The target was the preprotein translocase subunit SecB from Evtepia, or possibly one domain of it. In bacteria, SecB is known as a chaperone that holds proteins unfolded for export.

Target sequence: MANATLVTQKVQEIHLSNKLEKSGQIQLDSSFSLNVSFSSDGSRCVGKLQQTLRDKEFVGGKFTMTVELVGIFNCSNATTDEVKRQVHGEVYDQLFPYMQSQCASLAAASGVPGLMLRKVPIDPNNIAINKKGGPDNDRNPDGGPKLTLLE

The site lay along a β-strand of the target and took in a second stretch nearer its C-terminus. The binder was a minibinder of 71 residues.

Starting design: MTDEELKKAVEDEAKRRFKGKPFKVLPLKDEEINGVKYRVARAFTSDYYENEDGLEVPEFRMVTLRDPLPQ

Backbone model:
């Protein structure tokens, strides 16, 4: 059973610069960022996915494209850290097809046909949900006695 | 590019994209796209970032670099 279901999505921002002077296939490096903001009652979240593609030139690059999608999701009681981690993956999975379509269409319009954005797997266990103390907090989160680590 | 050079490159890109937040580099892997083989480096972070309104929001970020393999 899915913990989050997409209600609506939109493209919030597009930046595209293609200054390539030759046609043909180019090699692009990619990065993305994902934010999921949960309502306090766990019934909704807002997902923001930003994808950037650019050429490999360290200085003076000729191609860059950034697309930002925002999606509104209905959630099934997304109040625990475990459910929130799973929802991140579900949000990414449901927004990705729209991102793939947008990136392919924009690249083609700018003279880079055949771009196929590849989905990168996200391990939910790599998602940090700890809001208090940030990622550097080494305290036991539940406030109980800290057990000695066995290494 | 050697494996060490590719790892250095993805670390440098991660430093730029992740704004100095701690990050992990995944093991290198190979991918094939349209008949071209690549060595692929990825790095990720999950941390808090300041948005346009000055608020700290949680974000998962990932960078991917692909280096064509010979032939």

At the outset, the binder's third strand paired with the target's strand, with backbone hydrogen bonds from binder Phe60, Met62 and Thr64 to target Leu34, Phe32 and Ser30, respectively. The binder's second strand lay against target Asn126, Ile127, Ala128 and Lys131, and its first helix reached target Ser31 and Arg54.

None of these binders was made or assayed, so all structures and outcomes are predictions. Each variant was built from and compared with the current lead, the best design up to that point.

## Variant 1: Met62→Ile

The change Met62→Ile, in the binder's third strand, was predicted to be strongly deleterious. Met62 had paired its backbone with target Phe32 and packed against both that residue and target Val120. With isoleucine, the binder could not be placed reliably. A plausible reading is that this hydrophobic patch suited a long, flexible side chain better than a shorter, β-branched one.

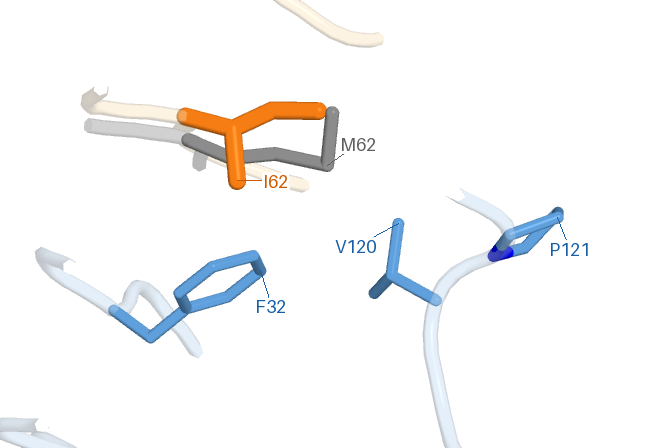
Binder Met62→Ile is shown with the old side chain in gray, the new one in orange, and target Phe32, Val120 and Pro121 in blue. Dashes in these pictures mark polar contacts in a single prediction; the text goes by what most predictions agree on, which may be fewer bonds.

## Variant 2: Phe44→Leu

With Phe44→Leu in the second strand, predicted affinity was far lower. The phenylalanine had rested against target Asn126, and the variant had no dependable binding mode. Leucine kept the hydrophobic character, so the size or flat face of the ring may have been what mattered.

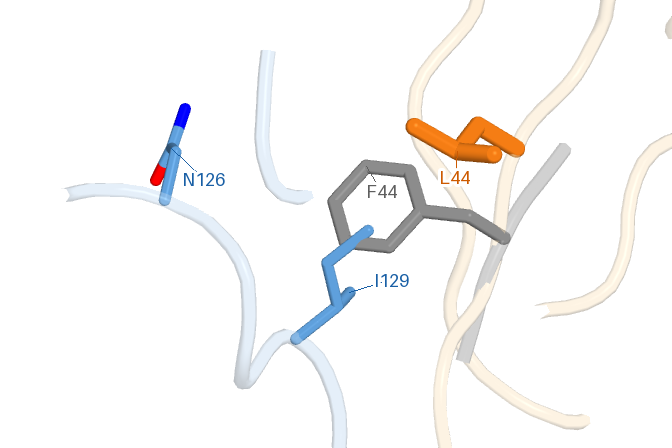
Binder Phe44→Leu is shown with target Asn126 and Ile129.

## Variant 3: Asp47→Glu

Asp47→Glu, also in the second strand, was predicted to be neutral. Neither residue made a lasting contact with the target, and the change kept the negative charge while adding only a methylene group. The starting design remained the current lead.

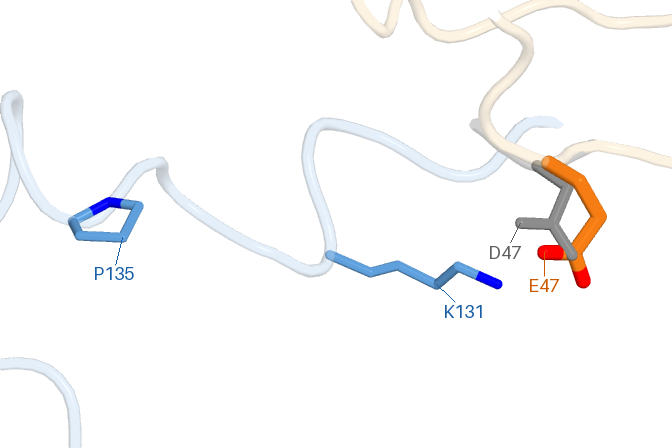
Binder Asp47→Glu appears with target Lys131 and Pro135.

## Variant 4: Arg17→Glu

Arg17→Glu reversed a charge in the first helix, and predicted affinity increased. The arginine had hydrogen-bonded to target Ser31. The glutamate still packed against that serine and also formed a salt bridge with target Arg54. Binder Arg16 already sat near Arg54, so exchanging a neighbouring positive charge for a negative one probably improved the local electrostatics. This variant became the current lead.

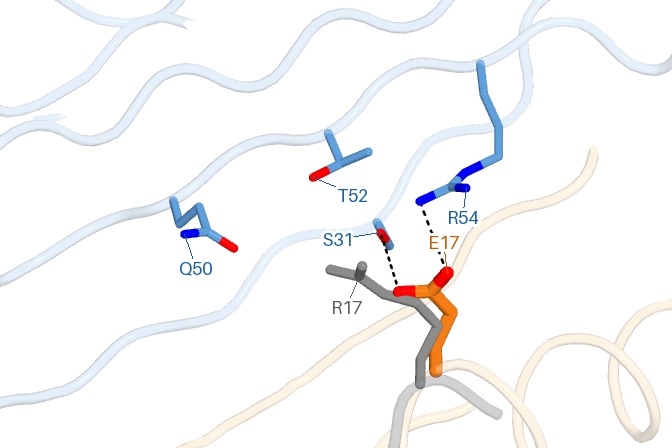
Binder Arg17→Glu is drawn with target Ser31, Gln50, Thr52 and Arg54.

## Variant 5: Ser46→Ile/Pro68→His

The pair Ser46→Ile/Pro68→His, in the second and third strands, made the modelled interface deteriorate sharply. Ser46 had lain against target Ile127 and Ala128, hydrogen-bonding to the backbone of the latter, while Pro68 had rested on target Gln27. No trustworthy arrangement emerged for the variant. An isoleucine side chain cannot replace a hydroxyl's hydrogen bond, but neither change was tried alone, so either could have been responsible.

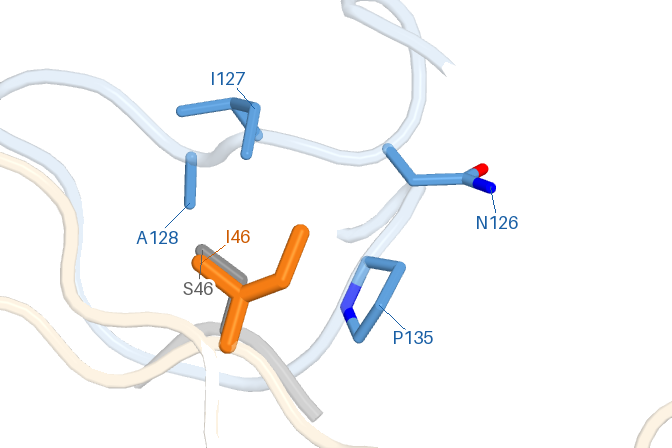
Binder Ser46→Ile is laid onto the earlier design's pose, with target Asn126, Ile127, Ala128 and Pro135.

## Variant 6: Asp47→Leu

Asp47→Leu lowered predicted affinity greatly. The aspartate had had no stable partner on the target, yet with leucine the binder's placement became uncertain, so the contacts did not explain the result. Since glutamate had been tolerated, the binder may have needed a polar or acidic residue here.

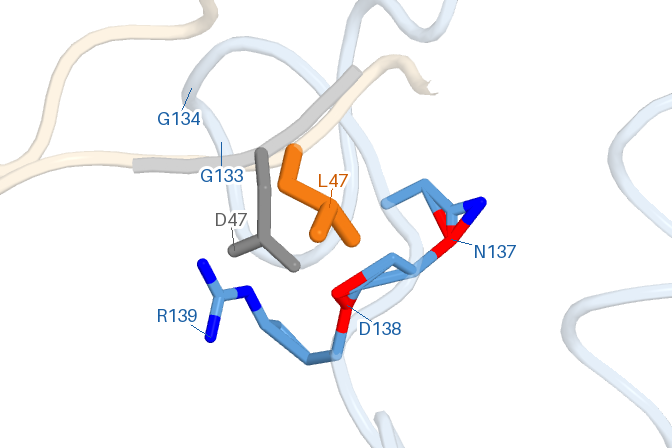
Binder Asp47→Leu is shown with target Gly133, Gly134, Asn137, Asp138 and Arg139.

## Variant 7: Phe44→Asn

Phe44→Asn was predicted to be highly deleterious. The ring that had packed against target Asn126 gave way to a small amide, and the complex could no longer be modelled with confidence. A hydrophobic and a polar replacement had now both fared poorly, which suggested a need for the broad aromatic surface.

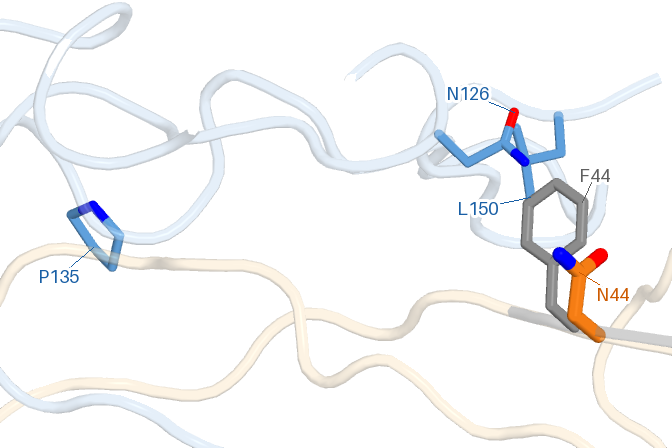
Binder Phe44→Asn appears with target Asn126, Pro135 and Leu150.

## Variant 8: Phe60→Ile

After Phe60→Ile in the third strand, predicted affinity decreased steeply. Besides its backbone bond to target Leu34, Phe60 had contacted target Phe32, Ile122 and Ile127, bridging the two stretches of the site. The variant found no convincing position on the target. Isoleucine was probably too short to span that hydrophobic cluster.

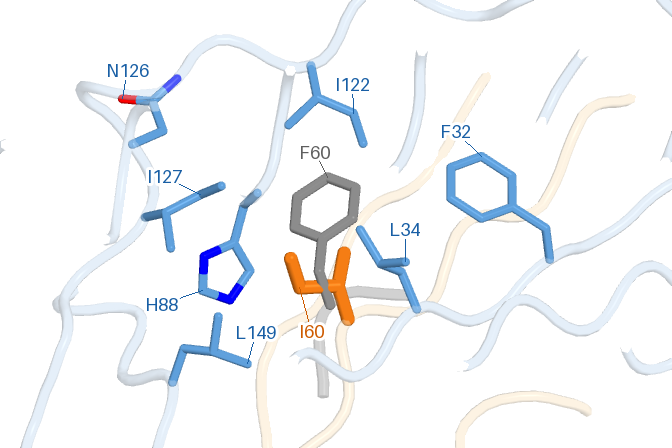
Binder Phe60→Ile is drawn with target residues including Phe32, Leu34, Ile122 and Ile127.

## Variant 9: Glu59→Tyr

With Glu59→Tyr, one position earlier in the strand, the modelled interface deteriorated severely. The glutamate had only grazed target Ser33, Leu34 and Asn35, and the variant could not be positioned with any certainty. Such light contacts offered little explanation, although a bulky ring might have crowded the paired strands.

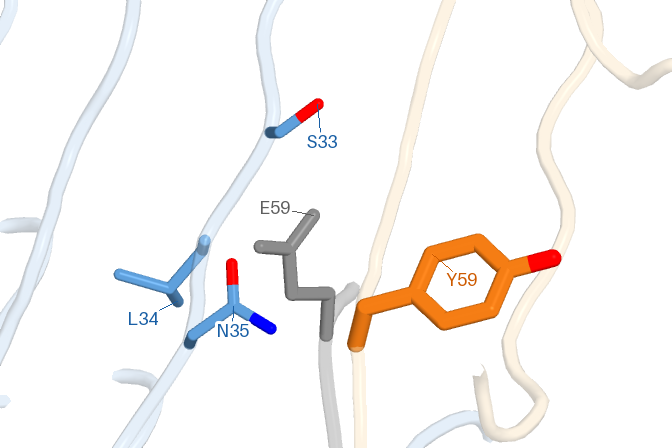
Binder Glu59→Tyr is shown with target Ser33, Leu34 and Asn35.

## Variant 10: Arg61→Ile

Arg61→Ile, in the same strand, gave a much lower predicted affinity. Arg61 had lain against target Ser33, whereas the isoleucine variant had no well-defined binding mode. Isoleucine generally suits β-strands, but a long side chain with a positive tip apparently counted for more beside this polar surface.

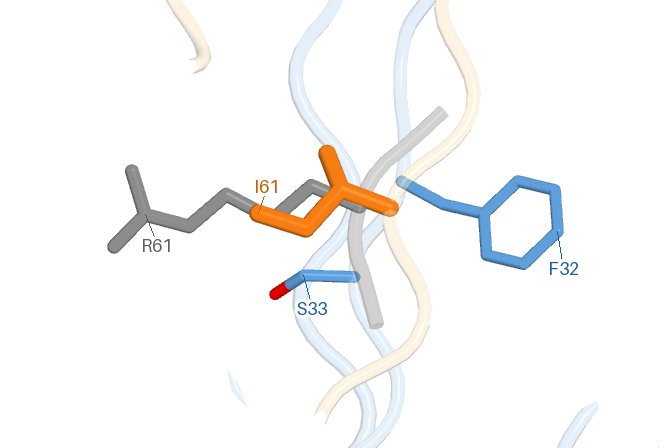
Binder Arg61→Ile appears with target Phe32 and Ser33.

## Variant 11: Glu50→Arg/Pro58→Asp

With Glu50→Arg/Pro58→Asp, in the second and third strands, the modelled interface improved. Position 50 had no persistent target contact before or after. Pro58 had made a backbone hydrogen bond to target Asn35, whereas Asp58 paired backbone to backbone with target Val36, hydrogen-bonded to target His88, and packed against that histidine and target Ile129.

The binder also shifted. Its Glu56 gained a backbone pairing with target Phe38 and a salt bridge with target Lys84, and its Val57 settled against target Asn35. Proline lacks a backbone NH, so removing it plausibly let the strand pairing extend, although the two changes were not separated. Both were carried forward in the current lead.

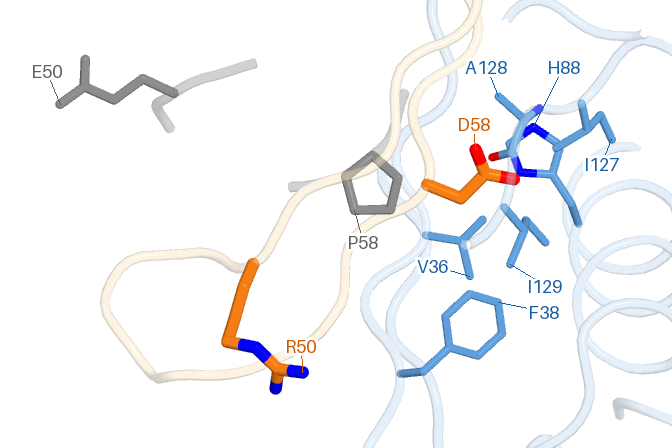
Binder Glu50→Arg/Pro58→Asp is shown with the old binder laid onto the new pose, alongside target residues including Val36, Phe38, His88 and Ile129.

## Variant 12: Leu65→Phe

Leu65→Phe, further along the third strand, was predicted to be very deleterious. Both side chains packed against target Asp29, so the contacts did not account for the difference. Perhaps a larger, rigid ring fitted poorly next to the carboxylate.

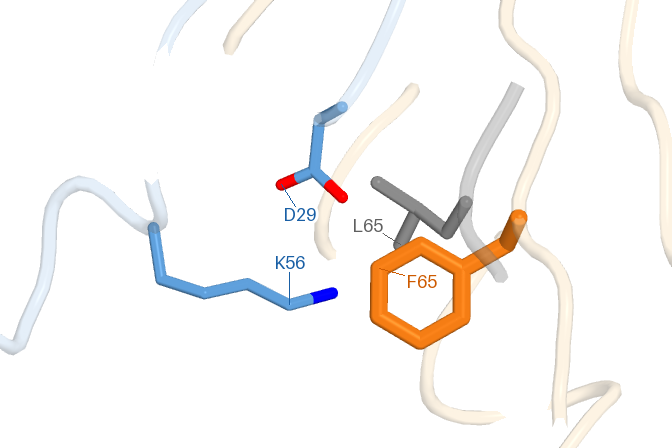
Binder Leu65→Phe is drawn with target Asp29 and Lys56.

## Variant 13: Arg61→Lys/Leu65→Phe

For Arg61→Lys/Leu65→Phe, predicted affinity was lower than for the current lead. Lys61 kept the contact with target Ser33 and Phe65 kept the one with target Asp29, but binder Ser46 lost its packing against target Ala128. The decline was smaller than with Leu65→Phe alone, suggesting that lysine was tolerated and may have compensated in part, though it was never tried by itself.

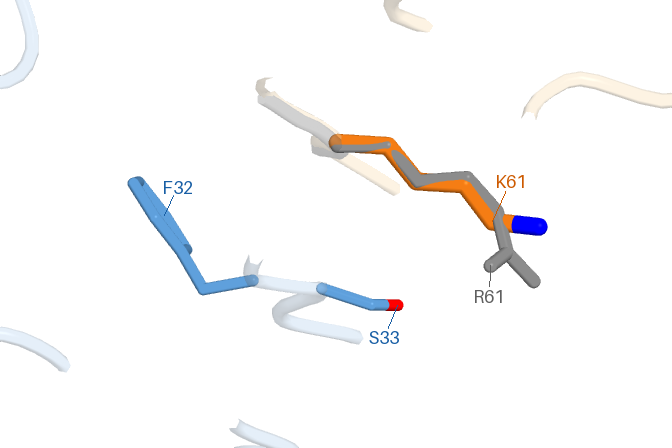
Binder Arg61→Lys is shown with target Phe32 and Ser33.

## Variant 14: Lys24→Arg

Lys24→Arg, in a binder loop, left predicted affinity essentially unchanged. The lysine had brushed target Asp136, and after a shift in the binder's position, the arginine skimmed target Asn126, Gly144 and Pro145. Trading one marginal contact for others at the same charge seemed to matter little, and the change was not kept.

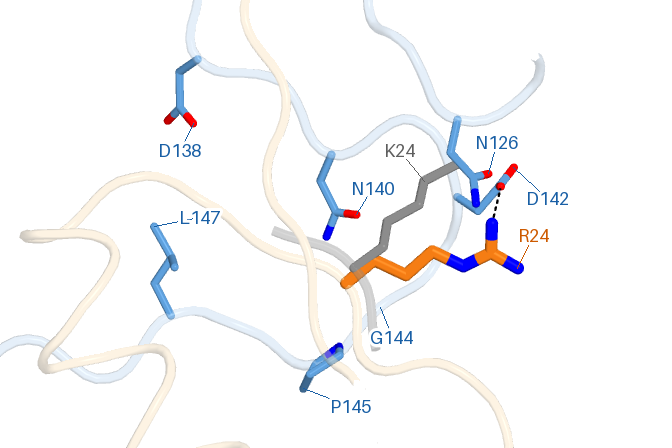
Binder Lys24→Arg appears with target residues including Asn126, Gly144 and Pro145.

## Variant 15: Lys24→Arg/Arg61→Glu

The combination Lys24→Arg/Arg61→Glu brought a large decrease in predicted affinity. Arg24 now rested on target Leu147, and Glu61 still lay against target Ser33. Because Lys24→Arg alone had been neutral, the charge reversal at position 61 was the likelier cause. The retained contact did not reveal why, but the isoleucine, lysine and glutamate results were all consistent with a preference for positive charge there.

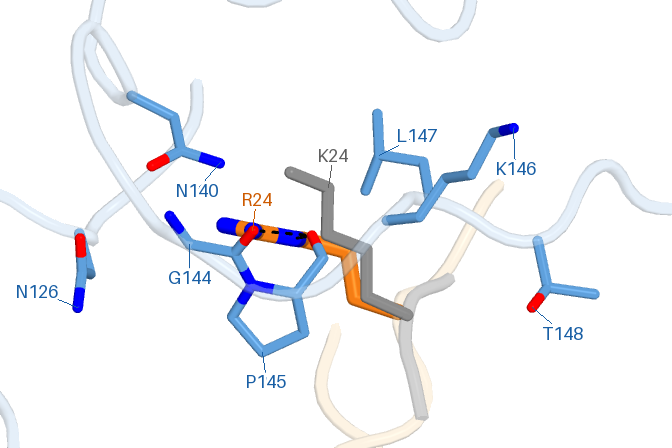
Binder Lys24→Arg is drawn with target residues including Asn126, Pro145 and Leu147.

## Variant 16: Asp58→Ala

Asp58→Ala, in the third strand, was predicted to be strongly beneficial. Alanine kept the backbone pairing with target Val36 while giving up the contacts with target His88 and Ile129. Elsewhere, binder Phe44 gained packing against target Gly134, and binder Tyr48 against target Ala128.

Taken together, proline, aspartate and alanine suggested that this position contributed mainly through its backbone. Partly burying a carboxylate may have cost more than its hydrogen bond returned, a penalty that a methyl group would avoid. This variant became the current lead.

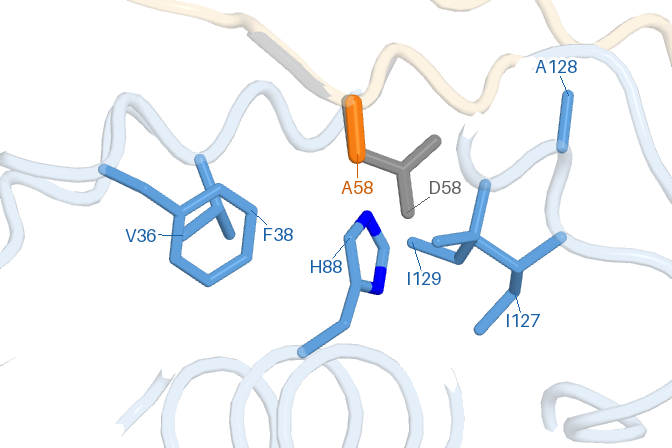
Binder Asp58→Ala is shown with target residues including Val36, Phe38, His88 and Ile129.

## Variant 17: Val57→Arg

With Val57→Arg at the adjacent position, the modelled interface deteriorated greatly. Valine had packed against target Asn35 and Ser37, and the arginine variant could not be reliably placed. A compact, β-branched residue may have steadied this end of the strand in a way that a long, charged one could not.

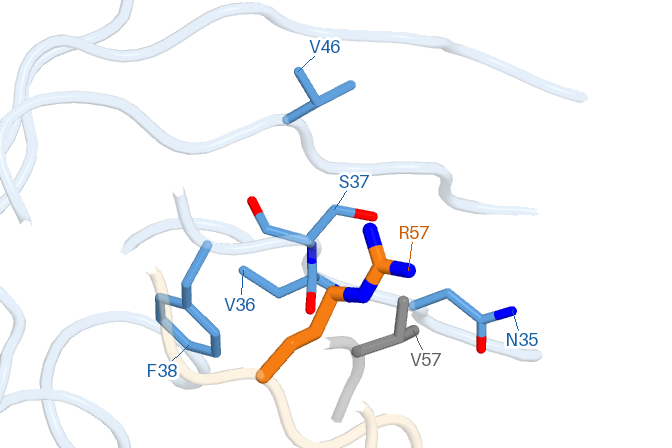
Binder Val57→Arg is laid onto the earlier design's pose, with target residues including Asn35, Val36, Ser37 and Phe38.

## What the predictions favored

The best design overall was variant 16, which carried Arg17→Glu/Glu50→Arg/Pro58→Ala relative to the start. Its interface was modelled with confidence, and its predicted affinity was far higher than that of the starting design.

Final design: MTDEELKKAVEDEAKREFKGKPFKVLPLKDEEINGVKYRVARAFTSDYYRNEDGLEVAEFRMVTLRDPLPQ

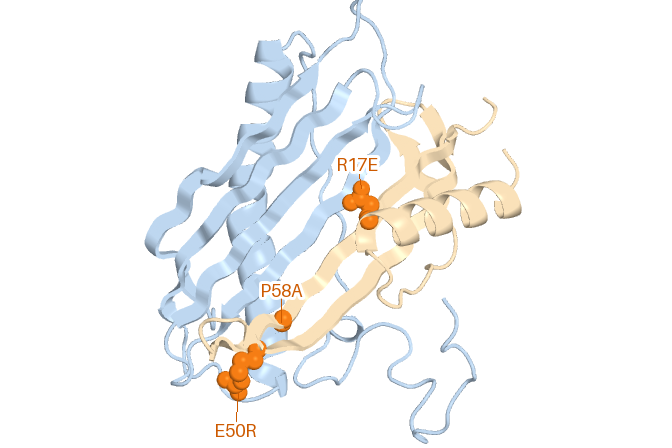
The whole final complex is shown with the target in pale blue, the binder in pale orange, and the side chains that differ from the start as orange spheres.

Above all, the predictions favored a long strand pairing, with binder Glu56, Ala58, Phe60, Met62 and Thr64 bonded through their backbones to target Phe38, Val36, Leu34, Phe32 and Ser30. Along that binder strand, they preferred a small residue with a free backbone NH at 58, an aromatic ring at 60 and a flexible hydrophobic chain at 62, the last two covering target Phe32, Val120 and Ile122. At the intervening positions, they favored valine at 57, glutamate at 59, a long positive side chain at 61 and leucine at 65.

Around this core, the preferred design had aromatic Phe44 against target Asn126, small, polar Ser46 at target Ala128, and Glu17 and Glu56 in salt bridges with target Arg54 and Lys84. The predictions argued against proline or aspartate at binder position 58, shrinking the rings at 44 or 60, isoleucine at 61 or 62, glutamate at 61, aromatic rings at 59 or 65, and arginine at 57. They also disfavored leucine in place of the acid at 47, even though that acid had no stable contact with the target.